Designing a minibinder against a Chlamydia Glu/Leu/Phe/Val dehydrogenase family protein

A phenylalanine, the second of an adjacent pair on a helix, presented a hydrophobic surface amid the arginines of this site. The target was a Glu/Leu/Phe/Val dehydrogenase family protein from Chlamydia, possibly a single domain of it. Nothing was measured: all structures and effects here came from structure prediction.

Target sequence: MKYSLNFKEIKIDDYERVIEVTCSKVRLHAIIAIHQTAVGPALGGVRASLYSSFEDACTDALRLARGMTYKAIISNTGTGGGKSVIILPQDAPSLTEDMLRAFGQAVNALEGTYICAEDLGVSINDISIVAEETPYVCGIADVSGDPSIYTAHGGFLCIKETAKYLWGSSSLRGKKIAIQGIGSVGRRLLQSLFFEGAELYVADVLERAVQDAARLYGATIVPTEEIHALECDIFSPCARGNVIRKDNLADLNCKAIVGVANNQLEDSSAGMMLHERGILYGPDYLVNAGGLLNVAAAIEGRVYAPKEVLLKVEELPIVLSKLYNQSKTTGKDLVALSDSFVEDKLLAYTS

Starting binder: MFDLDDLLDDFFDLEDFFFDFDDDDDDDDYDVSRRRKEALRRIKQFIKELLDELAETGDGSSPEAQDIIEQIEELLDTLADWKFFLKRKRRR

Here is the predicted structure of the unmutated complex.
């Protein structure tokens, strides 16, 4: 069925396109934010939620689209950044098949400038419905391998590069590494670190996860509320964000923070405070980019090749090394340097 | 539904690969090489224990059986990941 869609352009400085999409017949109300396509199509998920206002939804879409650009540029996916939000009706806050099909037709009308995937509030089943209306969908498991493999590998390589920077050798033998979160990515990271000779400390709210880690790899189980303050060489947040905050930063007892969790810092001021404490920080959107590299390799018009994805993942520690050296020579914190790295590259593409 | 024969085939294929596994990285510390061998032994032993537990549940359809299957699949994924990266390393 073909839906009658209304597209309204919203002019936002520094964004290539921001589009309000409505279809009153099925109660679709969406925002598609396209931040950058200079490198390649804008890639980003579709989020579905209740919002207090259109302005809040738009702010969310804009922020998320820009974040996708930074991650894509720093990791060299060959894609730009985009994001969509579907504003759920207040009186019927559910995502219907008709909304998803109408949204899919909106995505299709953009002719590949935006490629969507699942995000908060949009399940695998939901995105599969969107994929019936357009080829400009990614993250469907049958097309590419498990992104957790590549995210964990990128994190692992970045930990080895951090060891090389701090101690002159990429060897992890005898290094004390604390891993917060033993899910799909953390479990894989744990294995890689164990094989490299690391001494492992683990925390997770799920008892089975830490018990398996202890059984298989001799990991020391640490209470979740204590892992960030553990005396160790490298702390690796691999679960939820906002784990490094102003209220707990003084308790940190590691030489470096190199993890794969999104949004590890409360805000950018935490990056400055880590720098002032001499704690090395691997920028989260660089360290955790392996999954995005995998997903981006499988978008419409590309031939998925796991070997080529691994080659790109192997470049992540090279970028990290450049940022570490720049921090040493300029005295700037890693958050500021990673953002500047992206902004400089983006300026080169758009000039 | 779940197919026990498929799970066993996956396990035996991975076990065969690692049976011929040699510590072929001469740069490895003795302790690091020993960790790889011990982890392999622990994973294989854990899978065998879980397969025995699964066999005790009957036809594999209960919630308990499904939890055991998920544990086995996670452990098989662990071995498959290791095999994937070992093949990558050797082709360099």
């Amino acid at each position: 069925m073909k839906y009658s869609l209304n597209f309204k352009e919203i002019k936002i400085d520094d964004y290539e396109r921001v589009i309000e999409v409505t279809c009153s017949k099925v109660r679709l109300h969406a925002i598609i934010a396209i931040h950058q396509t200079a490198v390649g199509p804008a890639l980003g998920g579709v989020r579905a939620s209740l919002y207090s206002s259109f302005e809040d939804a738009c702010t969310d879409a804009l922020r998320l689209a820009r974040g996708m650009t930074y991650k894509a540029i720093i990791s060299n996916t060959g894609t730009g950044g985009g994001k969509s939000v579907i504003i759920l009706p207040q009186d019927a806050p559910s995502l219907t098949e008709d909304m998803l099909r109408a949204f899919g037709q909106a995505v299709n009308a953009l002719e590949g400038t935006y490629i969507c995937a699942e995000d908060l509030g949009v399940s695998i089943n939901d995105i599969s419905i969107v994929a019936e209306e357009t080829p400009y969908v990614c993250g469907i498991a049958d097309v590419s391998g498990d992104p957790s493999i590549y995210t964990a590998h990128g994190g692992f390589l970045c930990i080895k590069e951090t060891a090389k920077y701090l101690w002159g050798s990429s060897s992890l033998r005898g290094k004390k590494i604390a891993i917060q979160g033993i899910g799909s990515v953390g479990r894989r990271l744990l294995q890689s670190l164990f094989f490299e000779g690391a001494e492992l400390y683990v925390a997770d709210v799920l008892e089975r996860a830490v018990q398996d880690a202890a059984r298989l790899y001799g990991a020391t189980i640490v209470p979740t509320e204590e892992i960030h303050a553990l005396e160790c060489d490298i702390f690796s947040p691999c679960a939820r964000g906002n784990v490094i905050r102003k209220d707990n930063l003084a308790d940190l007892n590691c030489k470096a923070i190199v993890g794969v969790a999104n949004n590890q810092l409360e805000d950018s001021s935490a990056g400055m405070m880590l720098h002032e404490r001499g704690i090395l920080y691997g920028p989260d959107y660089l360290v955790n980019a392996g999954g995005l590299l995998n997903v981006a390799a499988a978008i419409e018009g590309r031939v998925y090749a796991p070997k080529e994805v691994l080659l790109k993942v192997e470049e992540l520690p090279i970028v990290l090394s450049k940022l570490y050296n720049q921090s040493k020579t300029t005295g700037k914190d890693l958050v500021a340097l990673s953002d500047s790295f992206v902004e400089d590259k983006l300026l080169a593409y758009t000039s | 539904m779940f197919d026990l024969d498929d799970l066993l085939d996956d396990f035996f294929d991975l076990e065969d690969f690692f049976f011929d596994f040699d510590d072929d990285d001469d740069d490895d510390d003795y302790d690091v090489s020993r960790r790889r061998k011990e982890a392999l032994r622990r994973i294989k032993q854990f899978i065998k224990e879980l397969l025995d537990e699964l066999a005790e549940t009957g036809d594999g359809s209960s919630p308990e059986a499904q939890d055991i299957i998920e544990q086995i699949e996670e452990l098989l994924d662990t071995l498959a990941d290791w095999k994937f990266f070992l093949k990558r390393k050797r082709r360099r």

That phenylalanine was the target's Phe195, and the 92-residue binder lay across the site using helices 2 and 3. Below, residues numbered up to 92 are the binder's and higher numbers are the target's. Each step was built on and compared with the reference, the best design so far.

Step 1. The mutation p.Arg88Phe replaced a helix 3 arginine that rested against the target's Leu310. Predicted binding was improved, and this became the reference. Phe88 lay against both Leu310 and Lys307. An aromatic ring probably suited the leucine and the lysine's hydrocarbon stem better than another positive charge did.

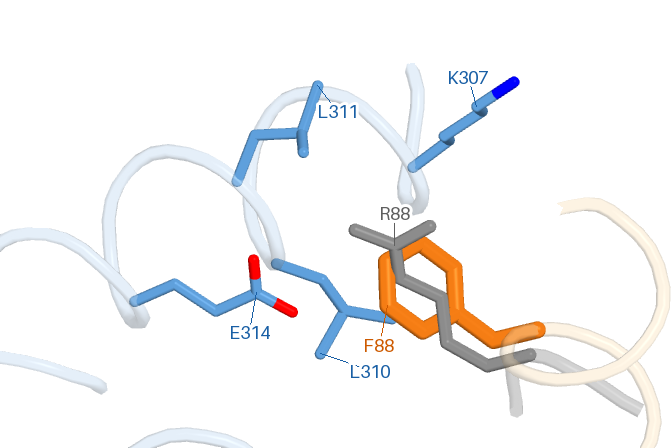
Close-up of p.Arg88Phe with target Lys307, Leu310, Leu311 and Glu314, showing the old side chain in gray, the new one in orange and target residues in blue. Dashes in these pictures mark polar contacts in a single prediction; the description keeps to bonds found in a majority of the models.

Step 2. Loop residue Asp29, which formed a salt bridge with the target's Arg173, was altered by p.Asp29Ser. With predicted binding essentially unchanged, the reference stayed. Ser29 found no lasting partner, suggesting that this loop salt bridge contributed little.

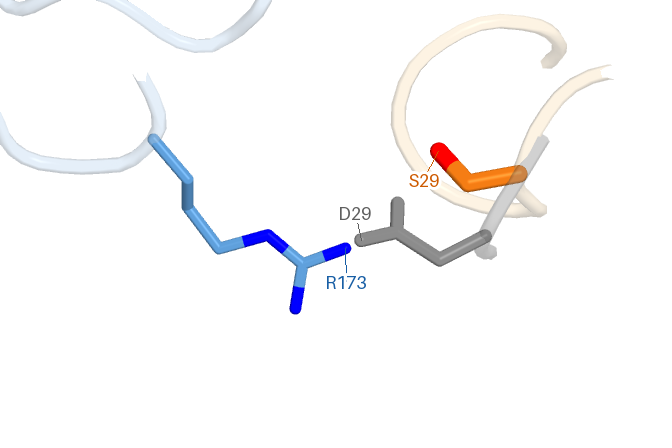
The mutation p.Asp29Ser beside target Arg173.

Step 3. In helix 3, p.Phe85Leu exchanged a ring that touched the target's Ile149, His153 and Leu310. Predicted binding was about the same, so the mutation was dropped. Leu85 reached only His153, while Phe88 picked up Leu311, which may have offset the loss.

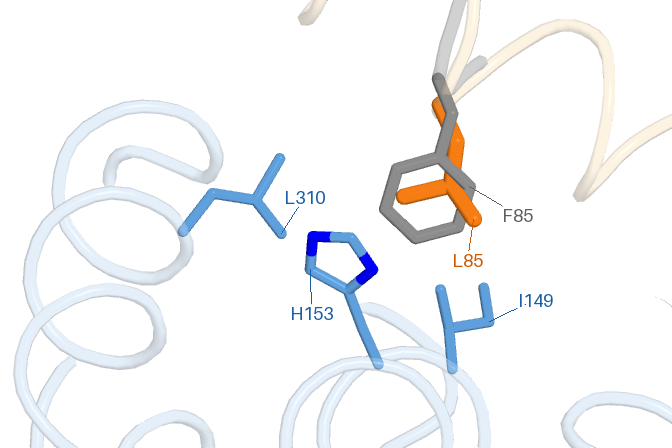
Target Ile149, His153 and Leu310 around p.Phe85Leu.

Step 4. Asp81 of helix 3 touched the target's Ile149 and paired with Arg188 before p.Asp81Trp was introduced. The variant underperformed the reference in silico by a wide margin and was discarded. Trp81 contacted Ile149 and His153, but the salt bridge was gone, as were Phe85's contact with Ile149 and Gln71's hydrogen bond to Asp212. The bulky indole likely both deprived Arg188 of its countercharge and disturbed the seating of the helix.

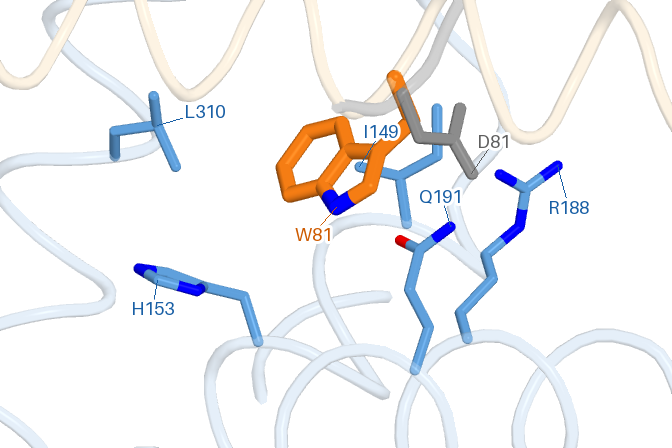
The mutation p.Asp81Trp with target Ile149, His153, Arg188, Gln191 and Leu310.

Step 5. Helix 3 received p.Glu74Ile and p.Trp82Ile together. Glu74 had leaned on the target's Arg187 and paired with Arg208, while Trp82 had covered Phe195. This design outperformed the reference in silico and replaced it. Ile74 kept the Arg187 contact without the salt bridge, and Ile82 touched Gln191 as well as Phe195. Removing an acid that had started out near the target's Asp212 may have helped, as may the compact fit of Ile82, but neither mutation was tested alone.

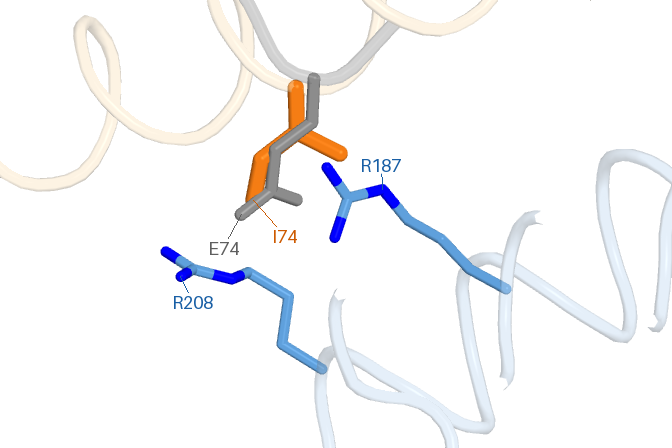
Target Arg187 and Arg208 beside p.Glu74Ile.

Step 6. Here p.Phe46Leu was combined with p.Phe85Met. Phe46, in helix 2, had lain against the target's Asp212 and Arg215, and Phe85 against Ile149 and His153. Predicted binding was effectively unchanged, and neither mutation was kept. Leu46 retained only Arg215 and Met85 only His153, so neither ring appeared essential.

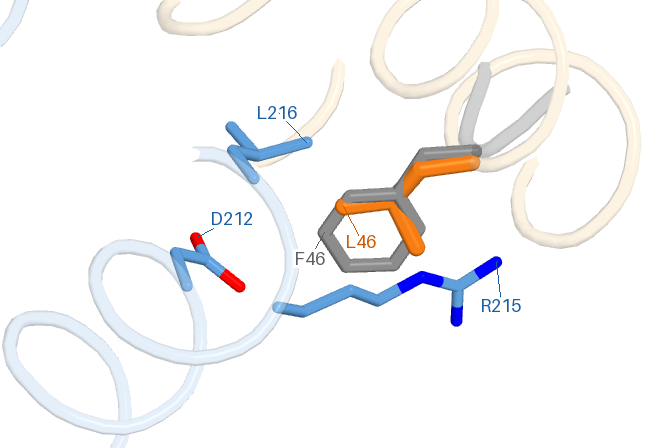
The mutation p.Phe46Leu with target Asp212, Arg215 and Leu216.

Step 7. Helix 2 took p.Asp31Thr, p.Arg35Ser, p.Arg36Trp and p.Glu49Gln. Asp31 and Glu49 had formed salt bridges with the target's Arg173 and Arg215, respectively. Arg35 had hydrogen-bonded to the Phe194 backbone and lain along Phe194, Phe195 and Gly197, while Arg36 touched Phe195. Predicted binding was sharply reduced, and the reference stood. Thr31 and Gln49 had no stable partners, Ser35 bonded to the Phe195 backbone, and Trp36 touched Phe195 and bonded to Glu196. Elsewhere, Arg42 lost its hydrogen bond to the Leu216 backbone. Losing salt bridges and Arg35's long stem plausibly loosened the helix, though no single mutation could be blamed.

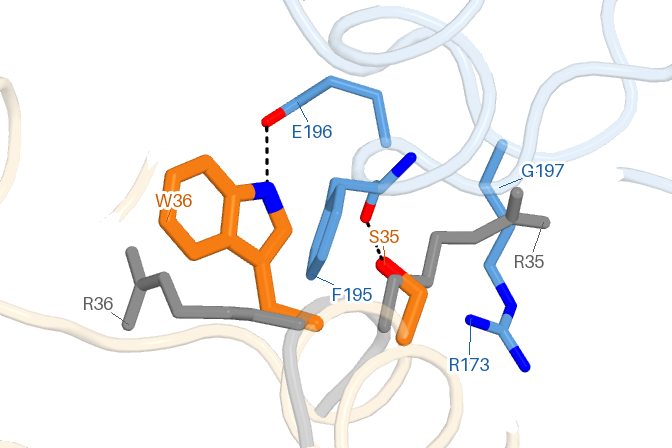
The mutations p.Arg35Ser and p.Arg36Trp with target Arg173, Phe195, Glu196 and Gly197, the old binder superimposed on the new pose.

Step 8. The mutation p.Phe46Leu returned alongside p.Gln71His, p.Thr78Ser and p.Arg91Ser in helix 3. Phe46 had touched the target's Asp212 and Arg215, and Gln71 had rested on Arg208 and hydrogen-bonded to Asp212. Thr78 had only grazed Arg187, Gln191 and Tyr217, and Arg91 had no consistent partner. The combination improved predicted binding and became the reference. Leu46 stayed on Arg215, while His71 lay against Arg208 and Asp212 and kept the hydrogen bond. Ser78 and Ser91 made backbone hydrogen bonds with Gln191 and Lys307, respectively. Smaller side chains may have let helix 3 settle closer, with less positive charge near Lys307, but the gain belonged to the set as a whole.

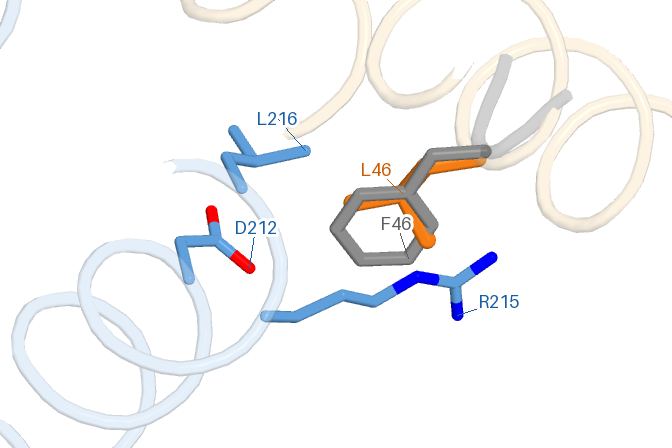
Target Asp212, Arg215 and Leu216 around p.Phe46Leu.

Step 9. The mutations p.Asp31Ala and p.Asp77Gln removed acids that paired with target arginines: Asp31 with Arg173, and Asp77, in helix 3, with Arg187 and Arg188. Predicted binding held roughly level, leaving the reference in place. Ala31 merely brushed Arg173 and Gln77 brushed Arg188, while Glu70 lost its salt bridge to Arg208. These pairings seemed dispensable, perhaps because water competes well for such charges.

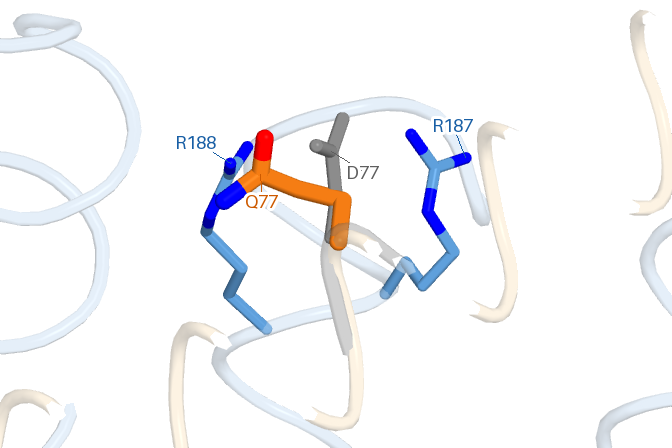
The mutation p.Asp77Gln beside target Arg187 and Arg188.

Step 10. Next came p.Val32Ile in helix 2, where valine touched the target's Phe195, and p.Asp67Glu in helix 3, where aspartate scarcely reached Arg208. The pair left predicted binding unchanged and was not retained. Ile32 and Glu67 reproduced the old contacts, so the extra carbon in each apparently added nothing.

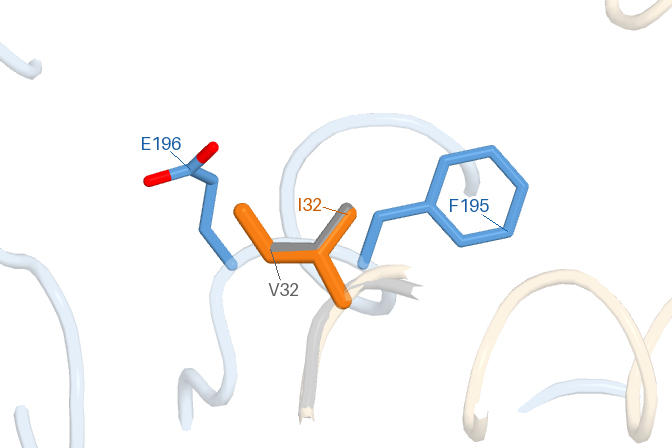
The mutation p.Val32Ile with target Phe195 and Glu196.

Step 11. This step coupled p.Tyr30Pro with p.Val32Ile. Tyr30 had no regular target contact, and Val32 sat against Phe195. In silico the variant roughly matched the reference, which was kept. Ile32 still met Phe195 and Pro30 stayed off the interface, probably tolerated because proline fits near the start of a helix.

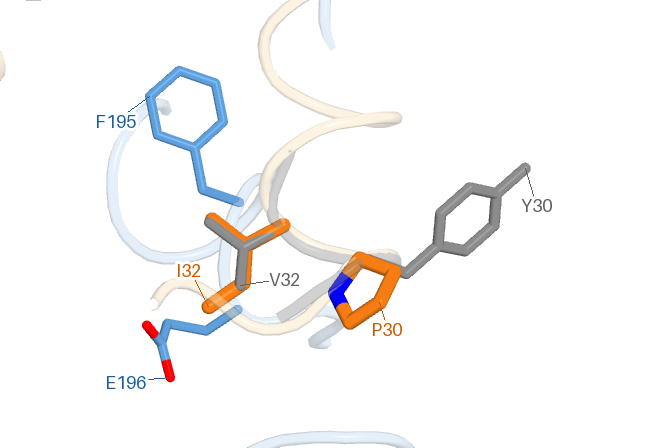
Target Phe195 and Glu196 with p.Val32Ile and p.Tyr30Pro.

Step 12. The mutations were p.Asp31Glu, p.Leu46Val, p.Leu75Asp and p.Asp81Ala. Asp31 had paired with the target's Arg173 and Asp81 with Arg188; Leu46 had touched Arg215, and Leu75, in helix 3, had skimmed Asp212 and Leu216. The design underperformed in silico and was set aside. Glu31 touched Arg173 without a salt bridge, Val46 stayed on Arg215, and Ala81 met Ile149 instead of Arg188. Asp75 gained a salt bridge to Arg187 and hydrogen bonds with Gln191 and Tyr217, but His71 lost Asp212. The cost of burying Asp75, or of losing Asp81 as in step 4, may have outweighed the new bonds.

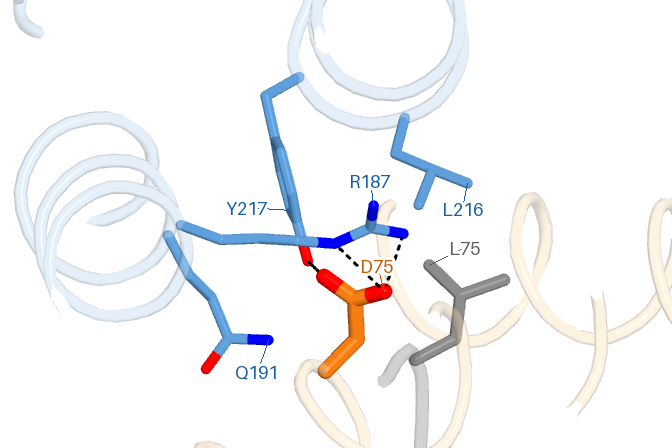
The mutation p.Leu75Asp with target Arg187, Gln191, Leu216 and Tyr217, the old binder superimposed on the new pose.

Step 13. Here p.Val32Ile accompanied p.Phe85Met. Val32 had contacted the target's Phe195, and Phe85 had spanned Ile149, His153 and Leu310. No clear change in predicted binding followed, and the reference remained. Ile32 kept Phe195, while Met85 touched only His153, a contact shared by every residue tried at 85 and possibly sufficient there.

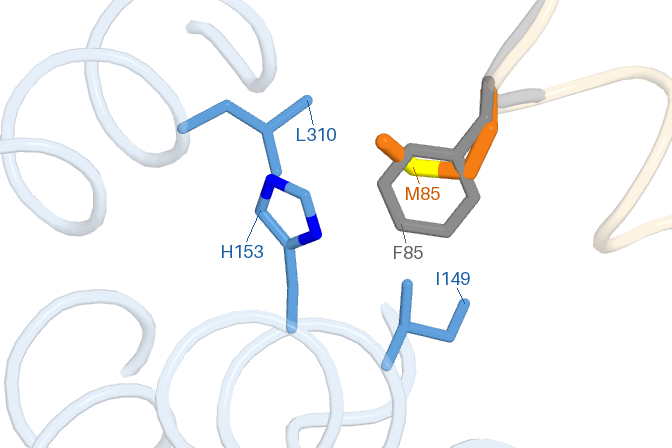
The mutation p.Phe85Met among target Ile149, His153 and Leu310.

The best design was the step 8 reference, carrying p.Phe46Leu, p.Gln71His, p.Glu74Ile, p.Thr78Ser, p.Trp82Ile, p.Arg88Phe and p.Arg91Ser. It far outperformed the starting binder in silico, with a confidently modelled interface.

Final binder: MFDLDDLLDDFFDLEDFFFDFDDDDDDDDYDVSRRRKEALRRIKQLIKELLDELAETGDGSSPEAQDIIEHIEILLDSLADIKFFLKFKRSR

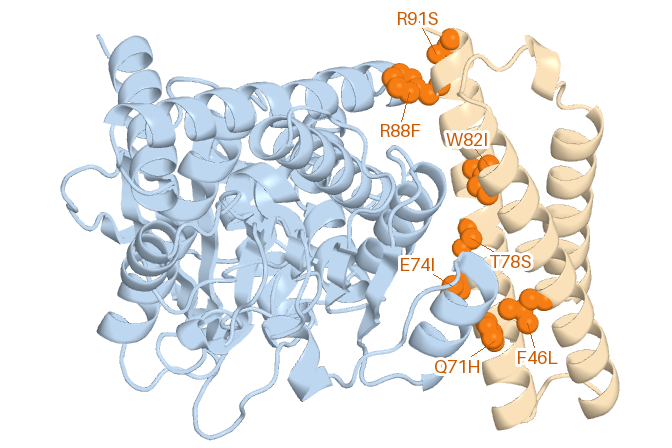
The final complex, with the target in pale blue, the binder in pale orange and side chains differing from the start as orange spheres.

The predictions favored hydrophobic cover for two target patches: binder Val32, Ala39, Ile82 and the stems of Arg35 and Arg36 around Phe195, and Phe84, Phe85 and Phe88 across Ile149, His153 and Leu310. Phe88 gave the only gain traceable to one mutation, while 85 also accepted leucine or methionine. Between the patches, the models favored an acid at 81 facing Arg188 and, as parts of combinations, isoleucine at 74, histidine at 71 beside Asp212, and serines at 78 and 91. Acids at 29, 31 and 77 appeared optional. The predictions argued against bulk at 81 and, less conclusively, against charge at 75 or stripping helix 2 of Arg35 and Glu49 together.